A phenylalanine sits on a loop at the binding site of the heavy-metal-associated domain-containing protein from Larkinella, offering its aromatic ring to an 84-residue minibinder.

Target sequence: MSPQQEKLQQDAAEVLEKRMPFLNKNKEHTISVEPDATHLTVTGLDYEEEVILKEILRKEYGYANLK

Starting binder: DLRALKAFTLRNAEQVAEEAGMDAELRGHVEGLRNALENSPPGRLQREVEKAFDKMIEKVKGNPEAAKKLKQIKDFFRDVLRLL

Computed backbone of the complex, before any changes:
Amino acid sequence: MSPQQEKLQQDAAEVLEKRMPFLNKNKEHTISVEPDATHLTVTGLDYEEEVILKEILRKEYGYANLK
Amino acid sequence: DLRALKAFTLRNAEQVAEEAGMDAELRGHVEGLRNALENSPPGRLQREVEKAFDKMIEKVKGNPEAAKKLKQIKDFFRDVLRLL
């Protein structure tokens, strides 16, 4: 996994843990980042949850090209 | 976008209310949150949503974990709304 993939994965995990701690703790979230680091998916999140996660990553973390 | 934030907020608040035990009074407060999210003009949206959360939090204060989660969702809504 590339350094870019690792950084995005780590940043996404941080957002889930620190900004969204109210999410259902009974679900494990697996963060999958595509090789070009322009897309991620998270198991256990629905569409709206992923949209909000990505918006935070774009606007607060600078991932402007994240899809 | 704002529509996704509203849907996210309502669904997570509903889930916490279900876990805490959804009686008729709490169900009414959840409906109040839905109305605040859907019907508030932009200049009042944050205030109306926070008021709705405060009613839910007071109702469930005997369940500290539920109250904590509702406060976390309320604060998250405020913070993300300011990004938008």
């Amino acid at each position: 996994m590339s350094p870019q993939q690792e950084k995005l994965q780590q940043d996404a995990a941080e957002v889930l843990e620190k900004r969204m701690p109210f999410l259902n703790k009974n679900k494990e979230h697996t963060i999958s980042v595509e090789p070009d680091a322009t897309h991620l998916t998270v198991t256990g999140l629905d569409y709206e949850e992923e949209v909000i996660l990505k918006e935070i990553l774009r606007k607060e973390y600078g991932y402007a090209n994240l899809k | 976008d704002l529509r996704a934030l509203k849907a996210f907020t309502l669904r997570n608040a509903e889930q916490v209310a279900e876990e805490a035990g959804m009686d008729a009074e709490l169900r009414g407060h959840v409906e109040g949150l839905r109305n605040a999210l859907e019907n508030s003009p932009p200049g009042r949206l944050q205030r109306e949503v926070e008021k709705a959360f405060d009613k839910m939090i007071e109702k469930v204060k005997g369940n500290p974990e539920a109250a904590k989660k509702l406060k976390q969702i309320k604060d998250f809504f405020r913070d993300v709304l300011r990004l938008l």

That phenylalanine is the target's F22. The site also takes in its loop neighbours M20, P21 and L23, and a helix where nonpolar V51, I52 and I56 lie among charged E48, E49, E55, K59 and E60. The binder meets this surface with helices 1 and 4. All structures and outcomes here are computer predictions, with binding judged by a model's score for the interface and never measured.

What happens with K69I, which replaces a helix 4 lysine that only grazes the target's F22? The design is about level by the score, so the starting binder stays. Isoleucine merely brushes the target's F22 and K25, probably too lightly for its nonpolar surface to count.

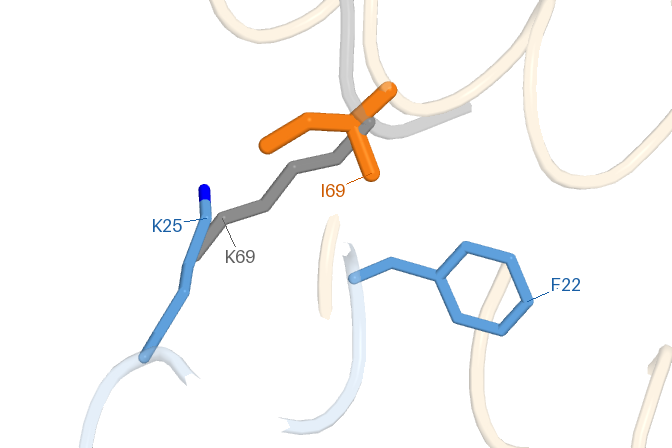
K69I near the target's F22 and K25, with the old side chain in gray, the new one in orange and target residues in blue. Dashes in these pictures mark polar contacts in a single prediction; the text counts only contacts that most of the models share.

How does E58K fare, reversing a charge on helix 3 where the glutamate has no lasting contact with the target? Predicted binding is essentially unchanged, and the edit is dropped. Lysine finds no partner either, although elsewhere binder L83 gains packing against target K59 and binder Q72 leaves target F22.

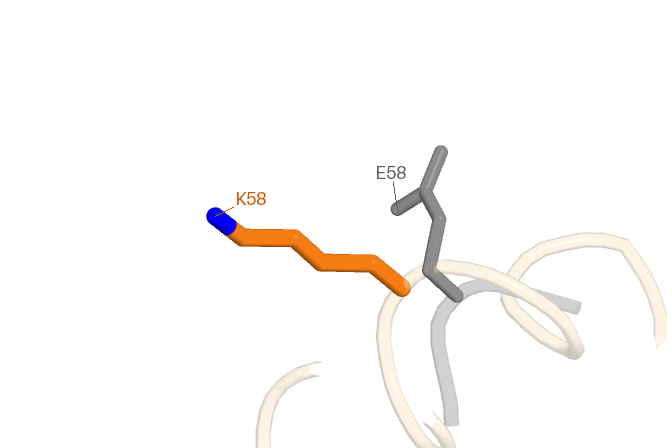
E58K, with no target residue near enough to be drawn.

What about E65R, a charge reversal at a helix 4 glutamate that also lacks a regular partner on the target? It is neither superior nor inferior by the score, and the starting binder remains. Arginine forms no persistent contact, which suggests that charge matters little here.

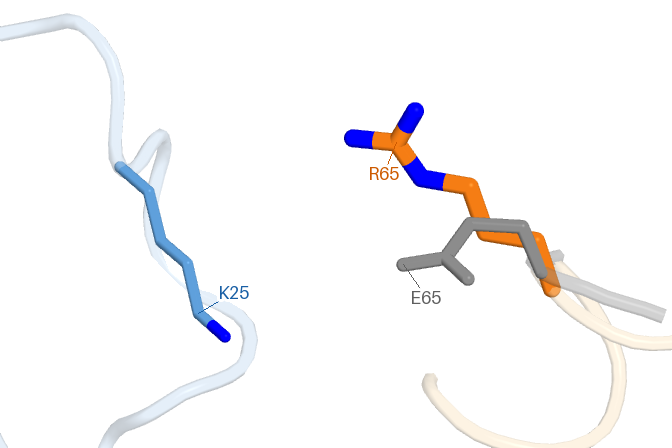
E65R with the target's K25.

The binder's terminal leucine, just past helix 4, rests against the target's E55. What does L84Q do? It gives a better predicted binder, which becomes the best design so far. Glutamine hydrogen-bonds to E55, and binder L83 now packs against target K59. An amide can donate a hydrogen bond to a carboxylate, so it probably suits this acidic neighbour better than a hydrocarbon does.

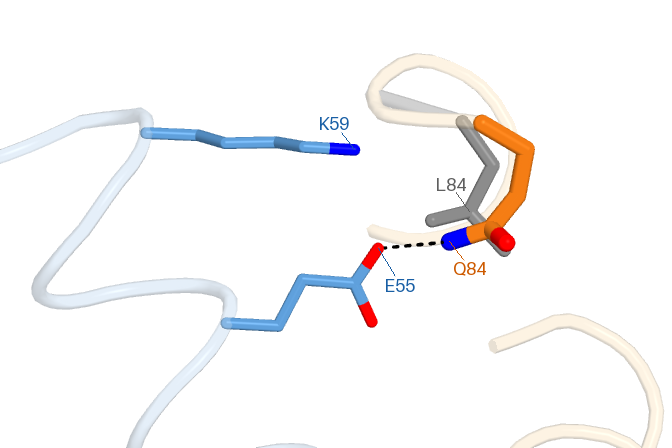
L84Q beside the target's E55 and K59.

In this design, V80 on helix 4 lies against the target's I52 and I56. What follows from V80G? The edit is predicted to destabilize the complex greatly and is discarded. Glycine holds neither isoleucine, and binder A4 and A7 lose touch with target E48. Removing the side chain likely leaves a gap in the nonpolar interface, and glycine's flexibility may also loosen the helix.

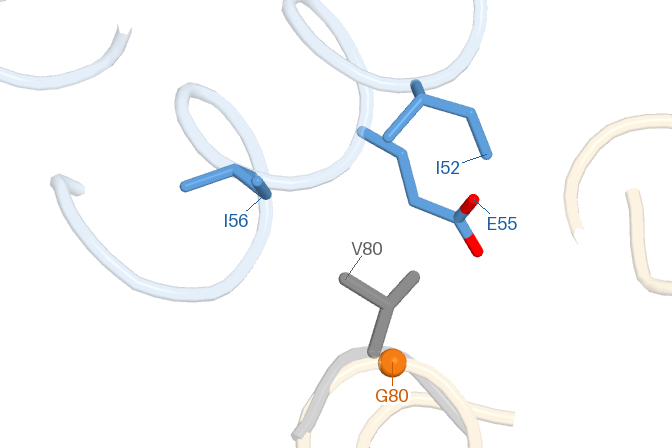
V80G facing the target's I52, E55 and I56.

What is the effect of A7K, at a helix 1 alanine that touches the target's E48? The design is superior by the score, making L84Q+A7K the best design so far. Lysine still packs against E48, while binder Q72 slips off target P21. No salt bridge appears, but a longer, positive side chain plausibly complements this acidic patch.

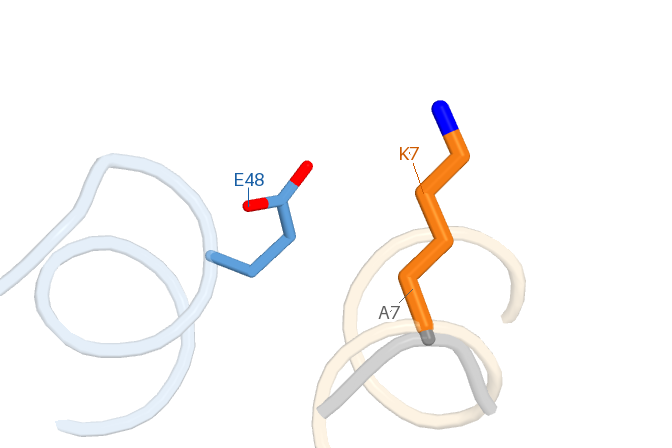
A7K next to the target's E48.

With K7 in place, what comes of Q84L, which restores leucine where glutamine hydrogen-bonds to the target's E55? This is a far poorer predicted binder, so Q84 stays. Leucine leans on E55 without bonding to it, and binder Q72 regains target P21. The reversal supports the idea that the hydrogen bond is what makes glutamine useful.

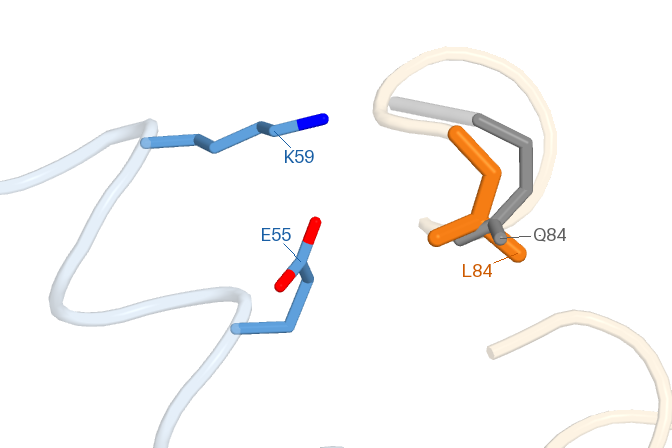
Q84L beside the target's E55 and K59.

L83 on helix 4 touches the target's I56, K59 and E60 and makes a backbone hydrogen bond to K59. How does L83Y compare? Predicted stability hardly moves, and leucine is retained. Tyrosine contacts target E55, K59 and E60 and hydrogen-bonds to E60, but gives up I56 and the bond to K59. The gains and losses seem to cancel.

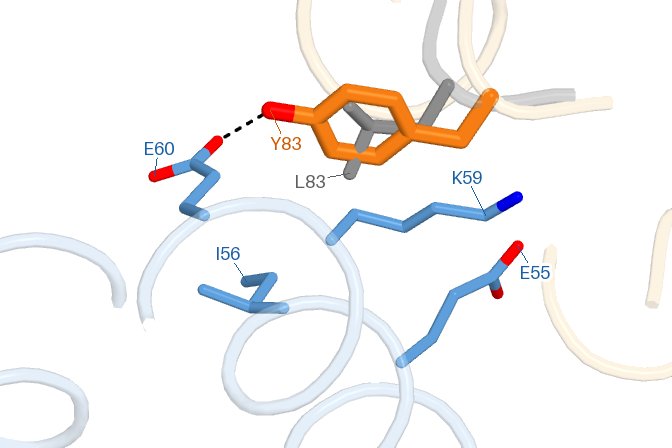
L83Y among the target's E55, I56, K59 and E60.

What results from L5V, which shortens a helix 1 leucine lying against the target's I52? The design is inferior by the score and is set aside. Valine still reaches I52, and binder Q72 picks up target P21, but binder V80 loses target I56. Leucine's length may help seat both helices, and valine is also less at home in a helix.

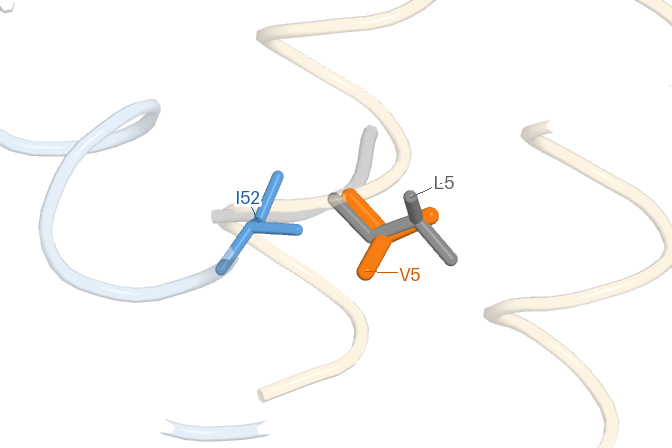
L5V with the target's I52.

How does Q84R fare, putting a positive charge in place of the terminal glutamine that bonds to the target's E55? It yields a poorer predicted binder, and glutamine is kept. Arginine only skims the target's E55 and K59. An opposite charge nearby is apparently no substitute for a well-placed hydrogen bond, and K59 may repel it.

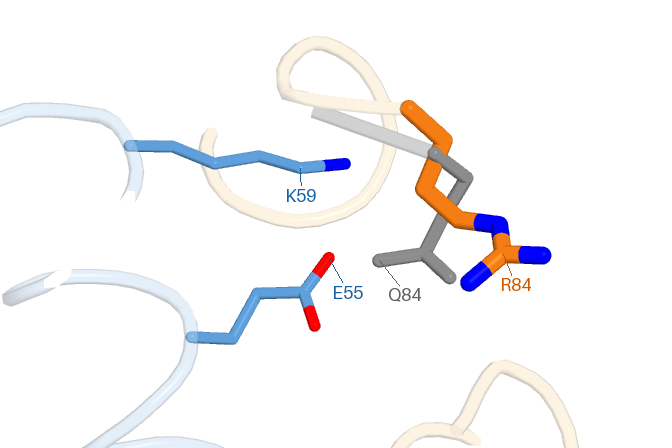
Q84R beside the target's E55 and K59.

What does L5Y do, setting an aromatic ring where leucine meets the target's I52? Strong destabilization of the complex is predicted, so the edit is dropped. Tyrosine keeps the I52 contact and binder L83 gains target E55, but the binder's A4 loses V51, its V80 loses I52 and its Q84 no longer bonds to E55. The ring probably crowds these neighbours away from the target helix.

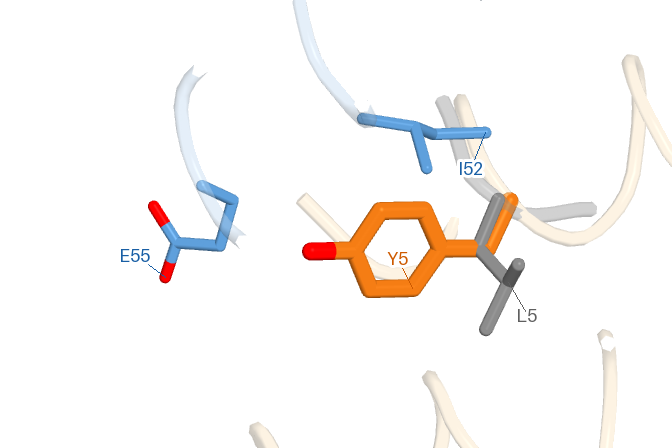
L5Y with the target's I52 and E55.

And L5W, which swaps the same leucine against the target's I52 for a double ring? By the score it is far inferior, and L5 remains. The model cannot place this binder with confidence, so its contacts cannot be read. Excess bulk is a reasonable guess, given the result with tyrosine.

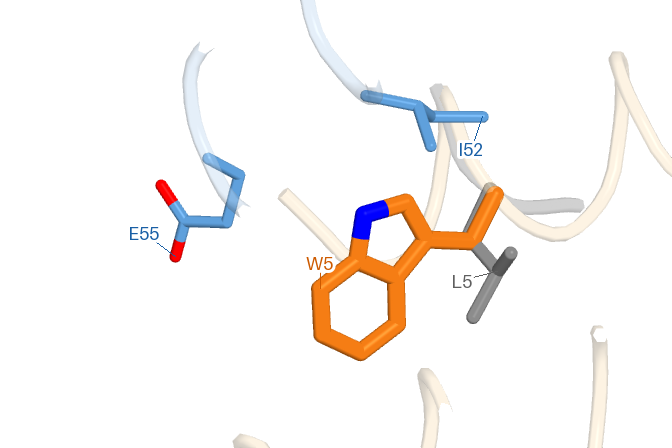
L5W with the target's I52 and E55.

I73 on helix 4 rests on the target's F22. What happens with I73A? The design is a comparable predicted binder and is not carried forward. Alanine still touches F22, although binder F8 and F76 lose that ring and F8 also leaves target L23. Binder R11 gains a salt bridge to target E49, which may offset the thinner packing.

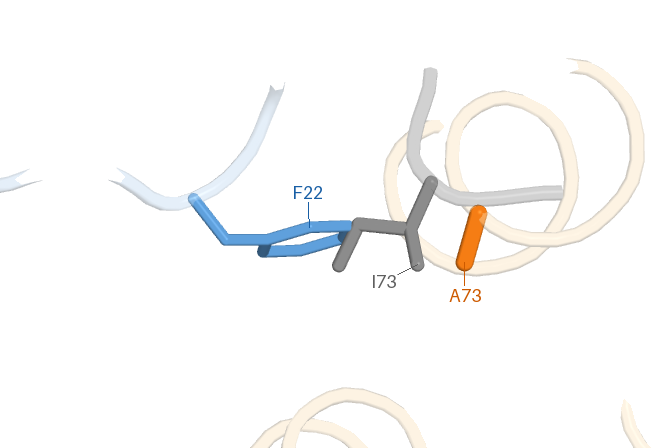
I73A next to the target's F22.

What is the effect of F76Q, at a helix 4 phenylalanine that spans the target's R19, M20, F22, I52 and I56? The edit is predicted to destabilize the complex severely and is rejected. No reliable arrangement of the two proteins emerges. The ring links the target's loop to its helix across a largely nonpolar surface, which a smaller, polar amide presumably cannot cover.

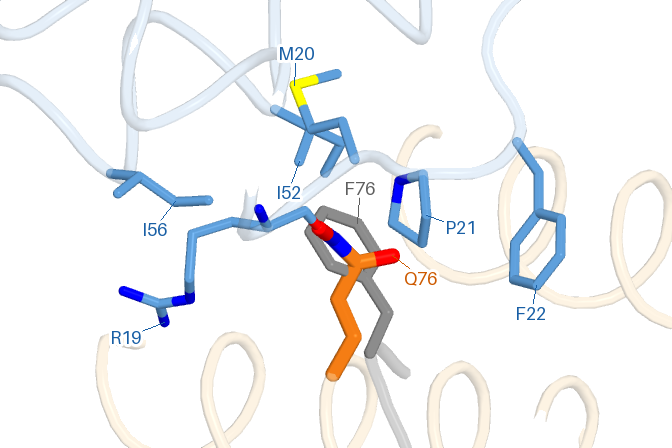
F76Q among the target's R19, M20, P21, F22, I52 and I56.

What comes of I73P, another replacement for the isoleucine on the target's F22? The result is a much poorer predicted binder, so I73 stays. Proline makes no lasting contact, binder V80 loses target I52, and binder R11 shifts a salt bridge from target E48 to E49. Since alanine is tolerated here, the likely cause is proline's distortion of helix 4 more than its small size.

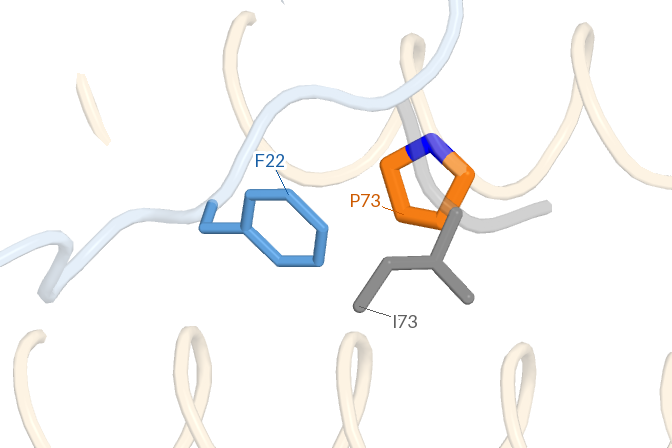
I73P next to the target's F22.

R11 on helix 1 forms salt bridges with the target's D46 and E48. How does R11Y compare? The two designs are roughly tied by the score, and arginine is kept. Tyrosine has no steady partner on the target, so the contacts do not explain the tie. Salt bridges exposed to water often contribute little, which may be the case here.

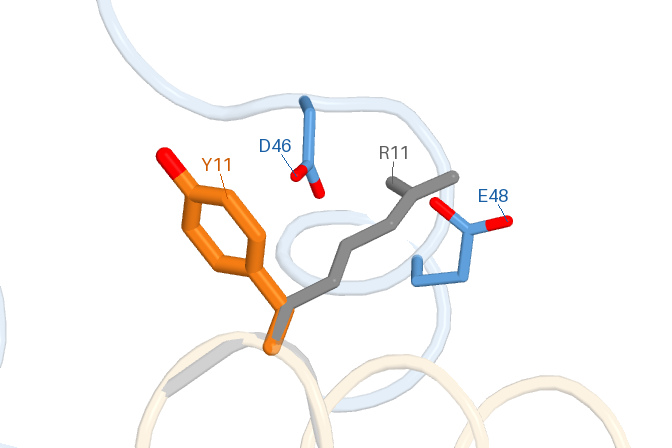
R11Y with the target's D46 and E48.

What about L5F, which replaces the leucine against the target's I52 with a ring lacking tyrosine's hydroxyl? This design is markedly inferior by the score and is discarded. Phenylalanine touches I52, and binder Q72 gains target P21, but the binder's A4 and V80 again lose V51 and I52 respectively. The shared losses point to the ring's bulk as the trouble.

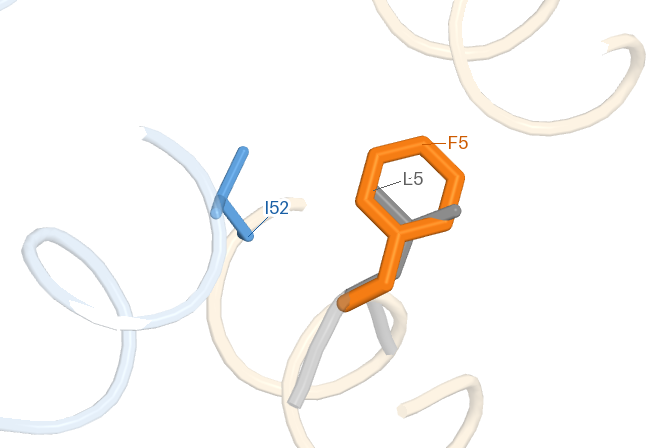
L5F with the target's I52.

What follows from L83R, at the leucine that lies across the target's I56, K59 and E60 and bonds to K59 through the backbone? A large destabilization of the complex is predicted, and leucine stays. Arginine retains only E60, while binder V80 loses both target isoleucines and binder Q84 loses its bond to target E55. A positive charge beside K59 and nonpolar I56 may push the end of helix 4 away.

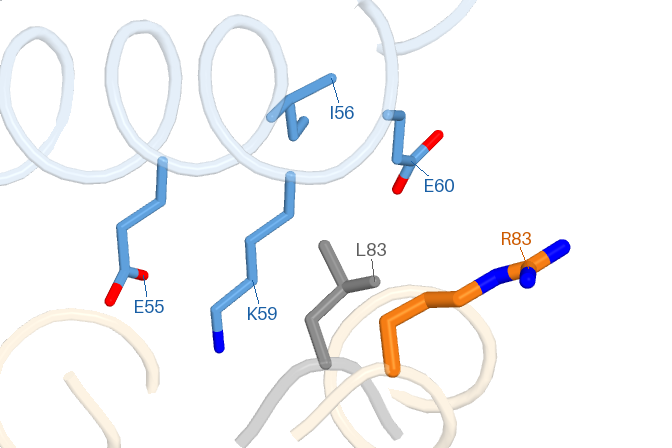
L83R among the target's E55, I56, K59 and E60.

F8 on helix 1 contacts the target's M20, F22, L23, E49 and I52. What does F8M do? It produces a far better predicted binder, which becomes the best design so far. Methionine keeps F22, E49 and I52 while giving up M20 and L23. Meanwhile, binder D1 reaches target V51, binder A4 reaches I52, and binder N12 hydrogen-bonds to E49. A slimmer, flexible side chain plausibly lets helix 1 settle more closely along the target.

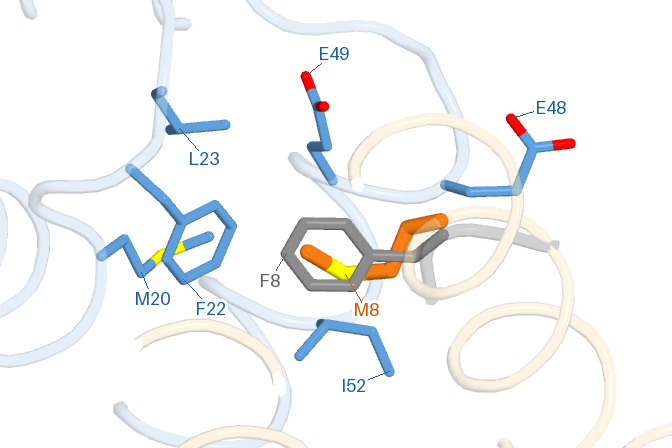
F8M among the target's M20, F22, L23, E48, E49 and I52.

The best design overall is A7K+F8M+L84Q, a far better predicted binder than the starting one, with a confidently modelled interface.

Its sequence: DLRALKKMTLRNAEQVAEEAGMDAELRGHVEGLRNALENSPPGRLQREVEKAFDKMIEKVKGNPEAAKKLKQIKDFFRDVLRLQ

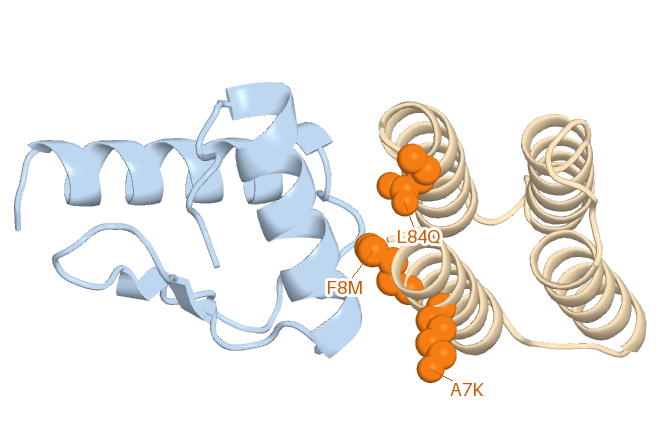
The whole final complex, with the target in pale blue, the binder in pale orange and the side chains of A7K+F8M+L84Q as orange spheres.

Against this target, the predictions favor a closely fitted nonpolar core. On the binder, that means aromatic F76 between the target's F22 loop and its helix, V80 against the target's I52 and I56, and medium-sized side chains on helix 1: leucine at 5 and methionine at 8. At the edges they favor lysine at 7 beside target E48, glutamine at 84 to hydrogen-bond with target E55, and an uncharged leucine or tyrosine at 83. Binder positions 11, 58, 65 and 69 are indifferent to the edits tried, and 73 accepts alanine. The predictions argue against aromatic rings or valine at 5, proline at 73, glutamine at 76, glycine at 80, arginine at 83, and leucine or arginine at 84.